Substitutions in a minibinder against ribosomal protein uL22

Target, large ribosomal subunit protein uL22 from the Parcubacteria group: MTKITAQLNSLRIAPRKVRIVADLIKGMEARDAEHQLRFLAKGASRPLLKLIKSAIANAHHNAGIKSDEPLVIRDLRVDEGRTLKRFMPRARGRATTIRKRTSNILLVLEPRVLSKSADAKRK

Starting minibinder, 91 residues: SNAALLRAVAAEAAKIEDKELGRDIIEFFRAKLNGEEGYLEEVADFDDDDDEFELMLALFMKYLRDRGLNYSPEKIAENFRKVFDVYIANQ

This is the structural model for those sequences.
Amino acid sequence: MTKITAQLNSLRIAPRKVRIVADLIKGMEARDAEHQLRFLAKGASRPLLKLIKSAIANAHHNAGIKSDEPLVIRDLRVDEGRTLKRFMPRARGRATTIRKRTSNILLVLEPRVLSKSADAKRK
Amino acid sequence: SNAALLRAVAAEAAKIEDKELGRDIIEFFRAKLNGEEGYLEEVADFDDDDDEFELMLALFMKYLRDRGLNYSPEKIAENFRKVFDVYIANQ
């Protein structure tokens, strides 16, 4: 079975913020994750939504997976990337260092048959 | 105070038609204010450029998923925003 991977590196969002959204969708079927991410605000969820859509397209186009075959988010890793430093001028000739953190993201999809995704009750 | 804040949250949640969802929202905020939810500890403070609603909603959705509670995402987002706005206004 072919695993489908997609990466997003140097995302200008702090890893702990991205992880909040990533932890929500880890283990979900990819289509359900897309649906859920649309109802979050467009901060950290938007890049993840784009990444999932790209991975689904790669699965259909490059791996020959049919459009009706369910895919599960097997893994969604968020690693710390570079921390960018900025200097902001302040009074009396001082400068303050502002840190802009980045994230490196790895998404792994696989067909549902190979996954034991979590089951959730419906209301 | 946290008690006054929780009372305001509970009053707004009581207006929600889905009474079970309303109770789940109240319990989420109770856990947050008491420091009982581990995810809330990791995001104790947001900075000015954070979308606090997005992060709090994601945490609430995770809270529901972890407990096997499955509401439609539309219903969750719509009702959570109403209560979240009260939470922010009364901090």

All structures and binding outcomes described here were computed, not measured. The target site was largely helical, with basic Arg16 and Lys17, a hydrophobic surface including Ile20, Leu24, Phe39 and Leu40, and a loop leading into a helix at Gly43 to Ser45. The binder laid its fourth helix across this site, while its third helix reached target Ile20 and its fifth reached target Phe39. Each candidate was compared with the parent sequence, meaning the best design at that point. Residues below belong to the binder unless assigned to the target.

Candidate 1. Asn70 to Val, when placed in the parent sequence, shifted predicted binding very unfavorably. Asn70 lay in the loop between helices 4 and 5 and only grazed target Lys123, yet the variant could not be placed reliably on the target. So faint a contact did not explain the loss.

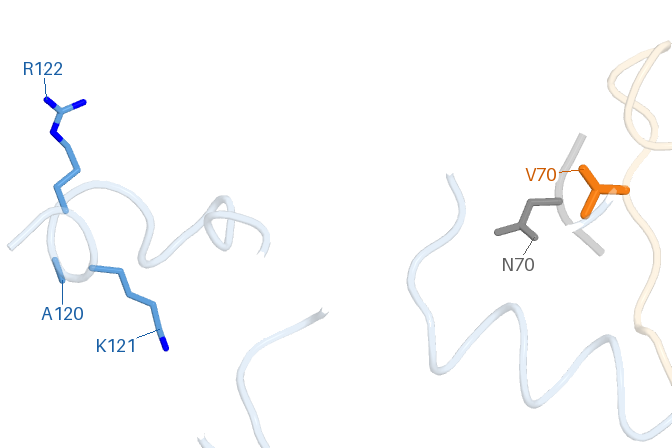
Asn70 to Val, with the old side chain in gray, the new one in orange, and target Ala120, Lys121 and Arg122 in blue. In every panel, a dashed line is a polar contact in that particular model; the text goes by what most predictions agree on, which may be fewer bonds.

Candidate 2. As far as predicted binding went, Glu20 to Trp with Arg65 to Glu was detrimental. Glu20 in helix 2 had formed a salt bridge with target Lys123. Arg65 in helix 4 had hydrogen-bonded to the backbone of target Leu24 and Lys26 and rested against target Met28. No dependable complex emerged. Tryptophan lacks the charge for the bridge, and glutamate cannot donate arginine's hydrogen bonds, so either substitution could have contributed.

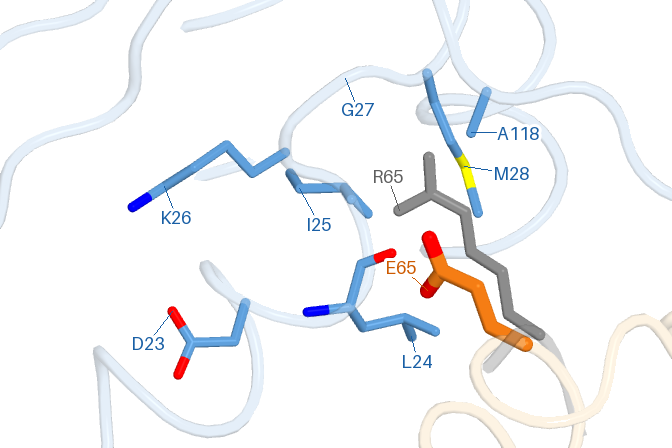
Arg65 to Glu, overlaid on the parent pose near target Leu24, Lys26 and Met28.

Candidate 3. Asn70 to Tyr was predicted to render the binder far less potent than the parent sequence. The bound position was again uncertain. With both a small branched residue and a large aromatic one disfavored, the loop may have relied on asparagine for its shape more than for its light touch on target Lys123.

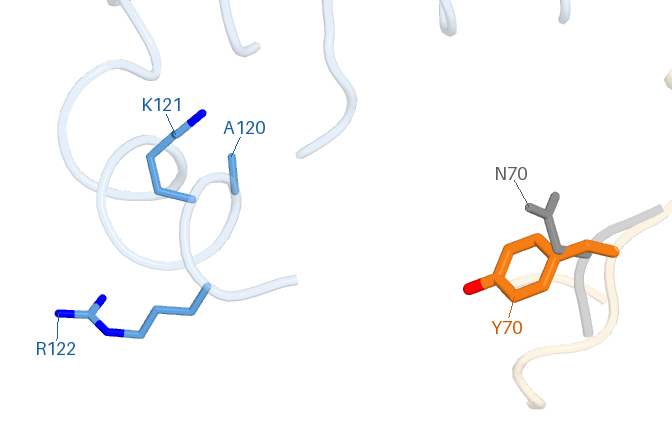
Asn70 to Tyr beside target Ala120, Lys121 and Arg122.

Candidate 4. The Leu55 to Val variant was assessed; the computed verdict was strongly detrimental. Leu55 in helix 4 had leaned on target Lys17, and the variant had no well-defined binding mode. Valine is shorter and less suited to helices, so it may have cost both reach and helix stability.

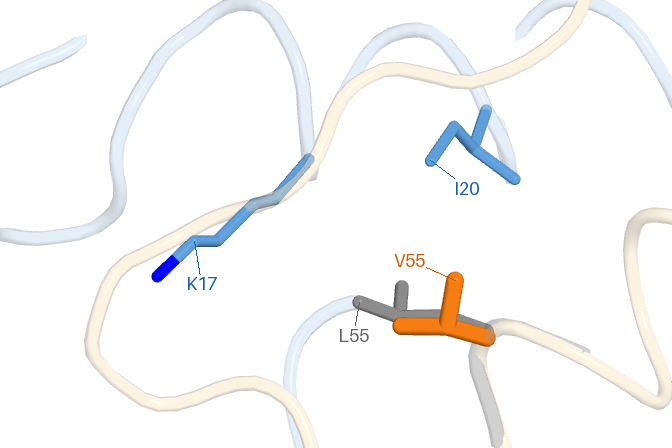
Leu55 to Val, overlaid on the parent pose near target Lys17 and Ile20.

Candidate 5. Carrying Glu54 to Asp and Asn70 to Phe, the binder was expected to attach much less firmly. Glu54 in helix 4 had nestled against target Ala41, Gly43 and Ala44, hydrogen-bonding to the backbone of target Gly43, Ala44 and Ser45 and to that serine's side chain. The variant gave no trustworthy arrangement. Aspartate may have been too short for this network, but replacing Asn70 had already been very costly on its own.

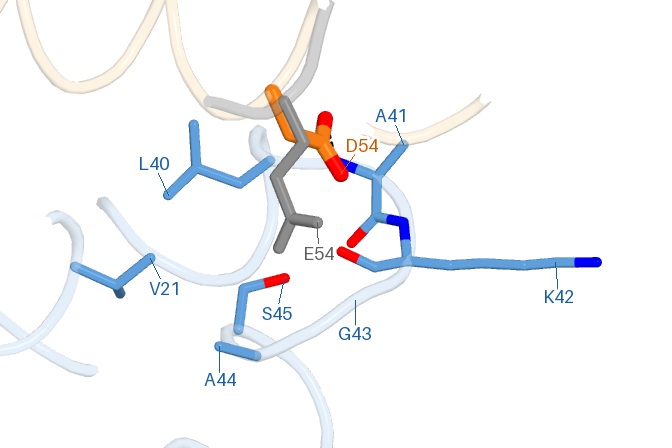
Glu54 to Asp beside target Val21 and Leu40 through Ser45.

Candidate 6. Val43 to Met and Glu54 to Leu were introduced; the binder was now predicted to bind far less readily. Val43 in helix 3 had contacted target Ile20, and the new interface could not be resolved. Leucine's side chain cannot accept hydrogen bonds from target Gly43 to Ser45, a plausible cause, although the methionine's share was unknown.

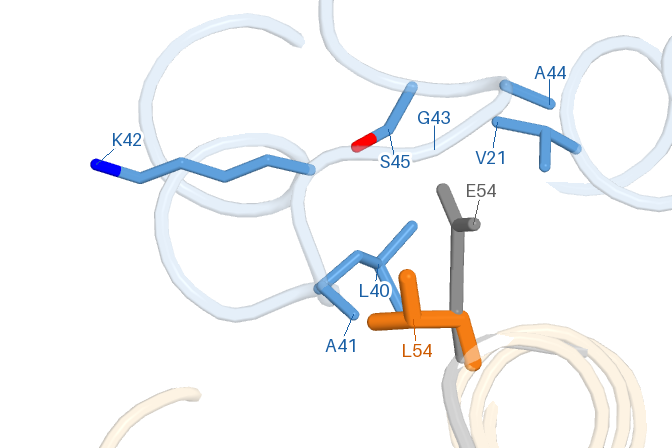
Glu54 to Leu, overlaid on the parent pose near target Val21 and Leu40 through Ser45.

Candidate 7. Glu20 to Asp, placed in the parent sequence, moved modelled binding sharply in the unfavorable direction. The variant found no convincing placement. Aspartate kept the charge but was one methylene shorter, which may have put the salt bridge to target Lys123 out of reach or weakened helix 2.

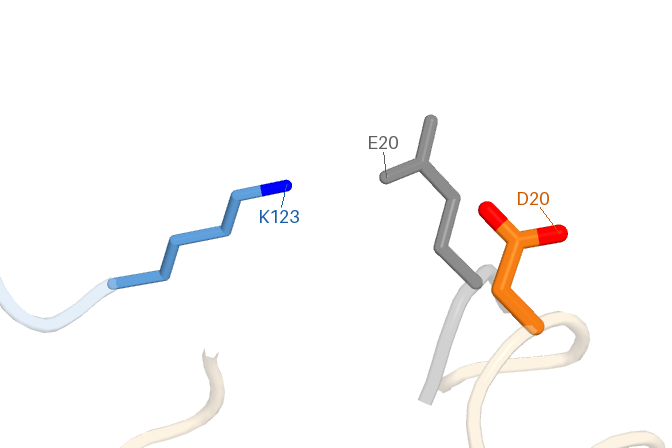
Glu20 to Asp beside target Lys123.

Candidate 8. For predicted binding, Glu42 to Gln was beneficial. Glu42 in helix 3 had only brushed target Arg16, whereas Gln42 settled against target Ile20. A neutral amide is probably easier than a carboxylate to accommodate beside a hydrophobic side chain. This candidate became the parent sequence.

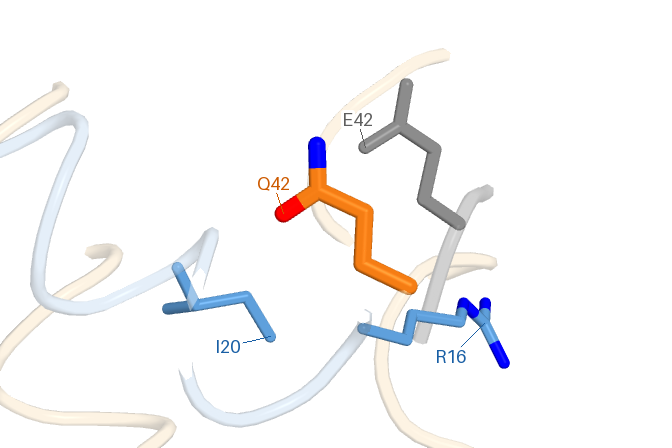
Glu42 to Gln beside target Arg16 and Ile20.

Candidate 9. Asp50 to Glu was predicted to make the binder more potent than the parent sequence. Asp50 in helix 4 had paired with target Lys17 in the starting design, but by now it only skimmed target Ala41, as did Glu50. The contacts did not explain the gain, though glutamate's greater preference for helices may have helped. The substitution was carried forward with Gln42.

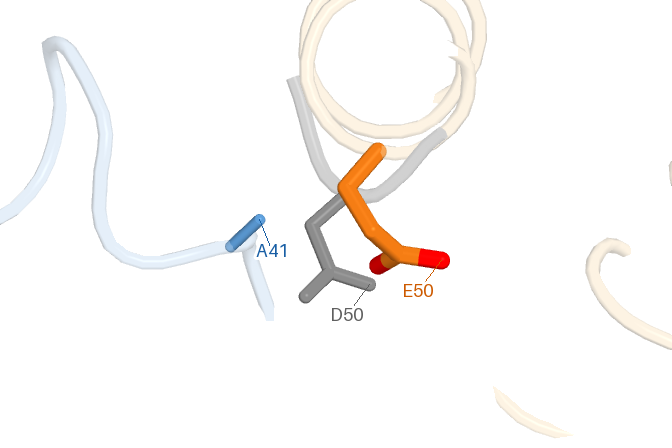
Asp50 to Glu beside target Ala41.

Candidate 10. Val43 to Ile with Phe46 to Ala was assessed; the computed verdict was beneficial. Ile43 gave up valine's contact with target Ile20, while Gln42 regained its own, which had lapsed in the parent model. In the adjoining loop, Phe46 had made no lasting target contact, and Ala46 lightly touched target Lys17. The pair may have let this segment sit more comfortably, but neither could be credited alone. Both joined the parent sequence.

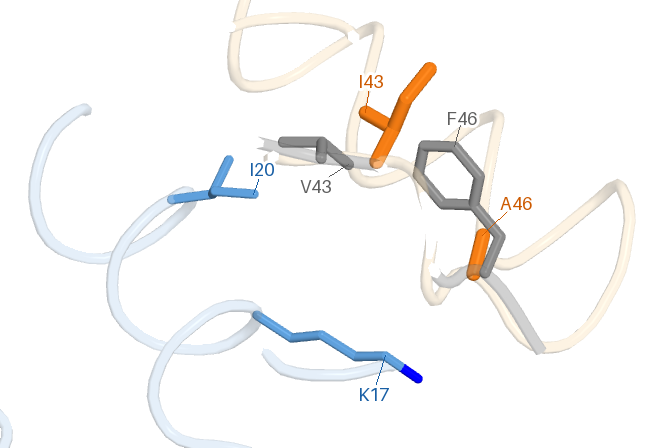
Val43 to Ile and Phe46 to Ala beside target Lys17 and Ile20.

Candidate 11. With Tyr71 to His and Glu74 to Met, the binder was expected to hold the target far less firmly. Loop residue Tyr71, initially against target Lys123, had no persistent target contact in the parent sequence, while Glu74 in helix 5 lay against target Phe39. The variant's placement was unreliable. Either the loop's structure or the fit of helix 5 may have suffered.

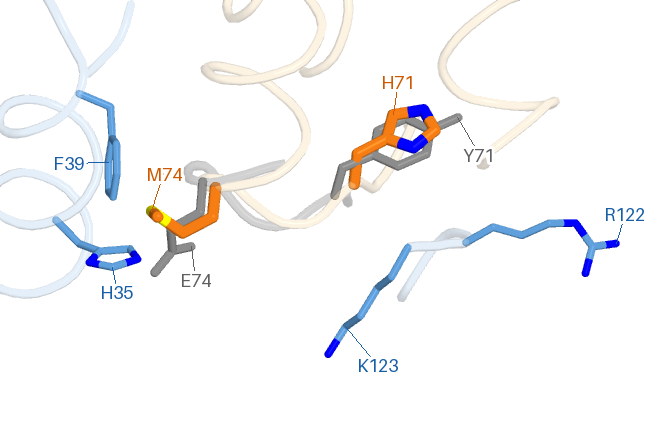
Tyr71 to His and Glu74 to Met, overlaid on the parent pose near target His35, Phe39, Arg122 and Lys123.

Candidate 12. Asp51 to Glu was introduced; in the prediction, the binder now bound much less readily. Asp51 in helix 4 had formed a salt bridge with target Lys17, and the variant yielded no credible complex. Because the charge was unchanged, the result suggested that the exact position of the carboxylate mattered.

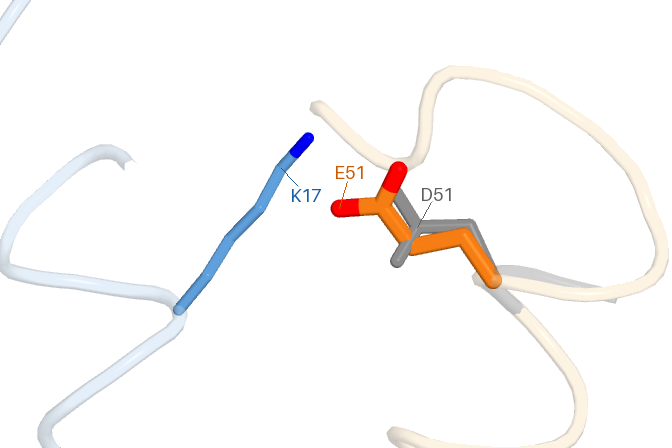
Asp51 to Glu, overlaid on the parent pose near target Lys17.

Candidate 13. Asp51 to Asn and Pro73 to Val, placed together in the parent sequence, shifted computed binding very unfavorably. The salt bridge from position 51 to target Lys17 dwindled to a marginal contact, while Val73 in helix 5 kept proline's contacts with target His35, Gln36 and Phe39. The lost charge was a likely cause, although losing proline's rigidity could also have mattered.

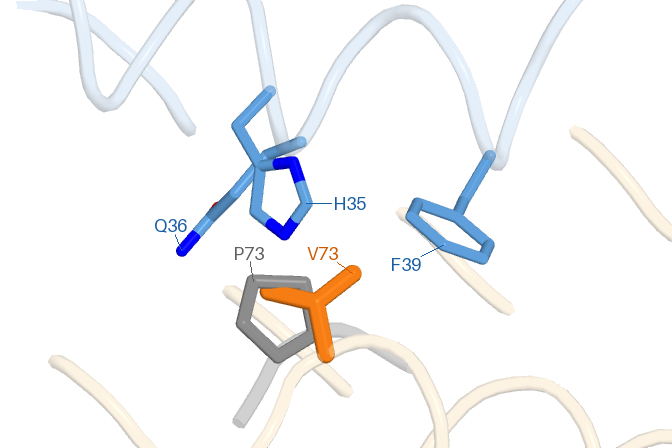
Pro73 to Val beside target His35, Gln36 and Phe39.

Candidate 14. In terms of modelled binding, Lys62 to Met was detrimental. Met62 in helix 4 retained lysine's packing against target Asp23 and Leu24 and added target Ile20. However, Gln42 lost target Ile20, Ala58 lost target Val21, and Arg65 traded its backbone hydrogen bond with target Lys26 for one with target Asp23. Methionine may have nudged the interface out of register, and it also removed a positive charge beside an acidic target residue.

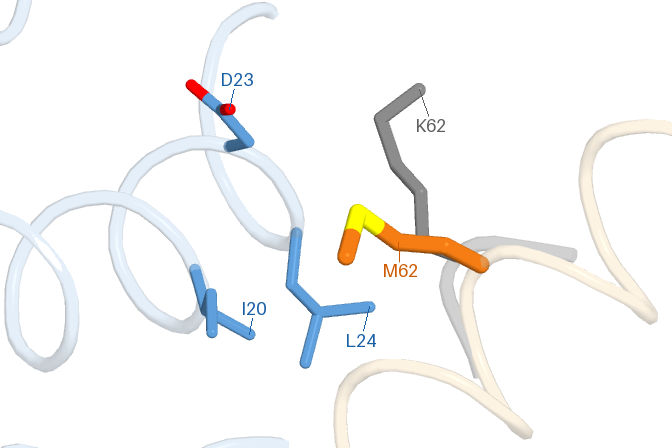
Lys62 to Met beside target Ile20, Asp23 and Leu24.

Candidate 15. Ala58 to Ser with Arg65 to Glu was predicted to leave the binder far less potent than the parent sequence. Ala58 in helix 4 had fitted against target Val21 and Leu40, and Arg65 had bonded to the target backbone at Leu24 and Lys26. No reliable bound structure was obtained. A hydroxyl probably suited the hydrophobic patch poorly, and glutamate could not replace arginine as a donor, but the two effects were not separated.

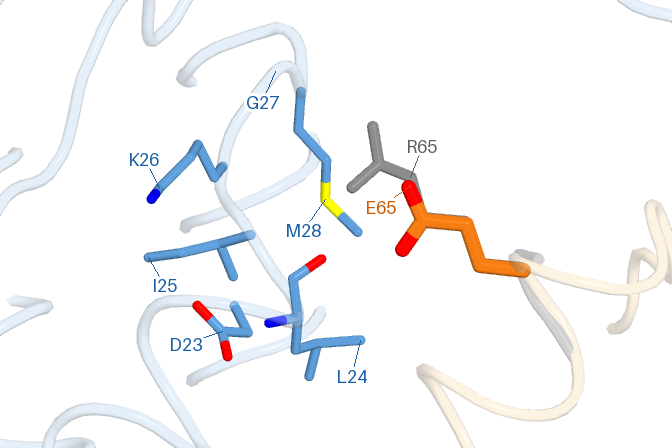
Arg65 to Glu, overlaid on the parent pose near target Asp23 through Met28.

Candidate 16. Glu20 to Gln with Leu57 to Val was assessed; the predicted verdict was detrimental. Position 20 had no consistent target contact in either the parent sequence or the variant. Val57 in helix 4 still met target Leu40, as leucine had, but neighboring Ala58 lost target Val21. Valine may have altered how that helix sat, though an effect of Gln20 within the binder remained possible.

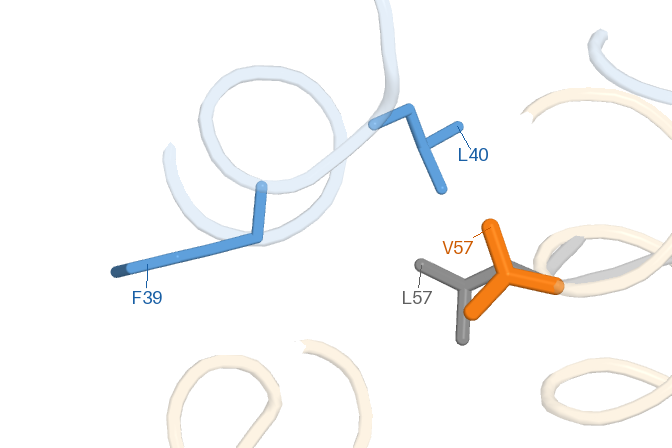
Leu57 to Val beside target Phe39 and Leu40.

Candidate 17. Carrying Asp47 to Asn and Arg67 to Tyr, the binder was expected to attach less firmly. At loop position 47, a salt bridge with target Lys17 became a hydrogen bond. Position 67 in helix 4 had no stable target contact before or after. Weaker attraction to the lysine was the simplest inference, although that substitution was not tried alone.

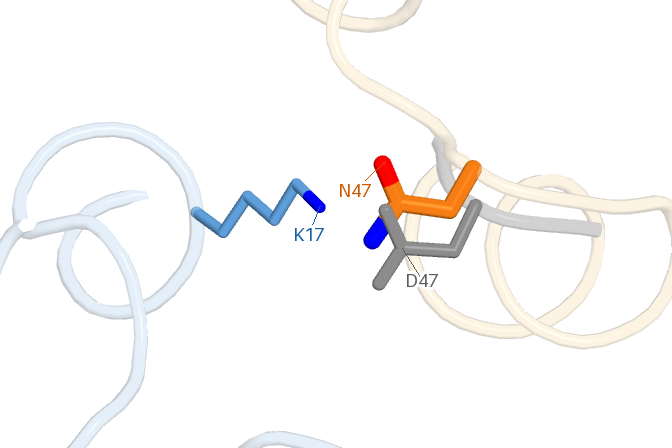
Asp47 to Asn beside target Lys17.

The best design overall was candidate 10, which was predicted to bind far better than the starting design. It carried Glu42 to Gln, Val43 to Ile, Phe46 to Ala and Asp50 to Glu.

Final sequence: SNAALLRAVAAEAAKIEDKELGRDIIEFFRAKLNGEEGYLEQIADADDDEDEFELMLALFMKYLRDRGLNYSPEKIAENFRKVFDVYIANQ

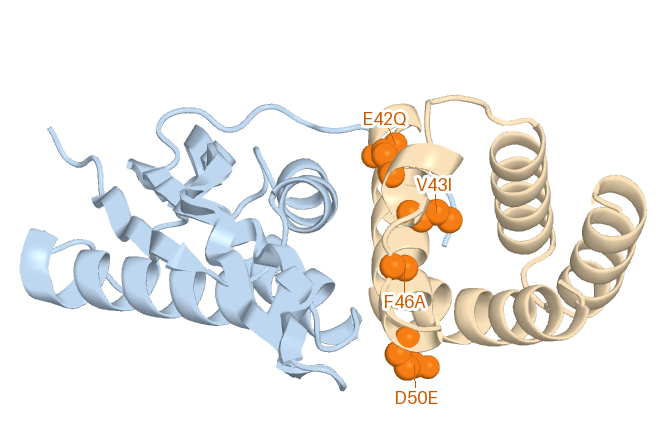
The final complex, with the target in pale blue, the binder in pale orange, and side chains that differ from the start as orange spheres.

The predictions favored an acidic cluster facing the target's basic patch. Asp47 and Asp51 formed salt bridges with target Lys17, and Asp45 paired with target Arg16. Beside this cluster, they favored neutral Gln42 against target Ile20, glutamate at position 50, and Ile43 together with Ala46.

Along helix 4, the favored design set nonpolar Leu55, Leu57, Ala58, Leu59 and Met61 over the surface formed by target Ile20, Val21, Leu24 and Leu40, with Lys62 beside target Asp23. Two long polar side chains held the target backbone on either side: Glu54 as an acceptor at target Gly43 to Ser45, and Arg65 as a donor at target Leu24 and Lys26. Pro73, Glu74 and Ala77 covered target Phe39.

Single substitutions argued against lengthening Asp51, shortening Leu55 or Glu20, placing methionine at position 62, or replacing Asn70 with a branched or aromatic residue. Paired substitutions argued, less directly, against neutralizing the aspartates around target Lys17 or replacing Glu54 or Arg65. The predictions favored preserving side-chain length as well as charge at the main contacts, and adjusting the segment from helix 3 into helix 4 around them.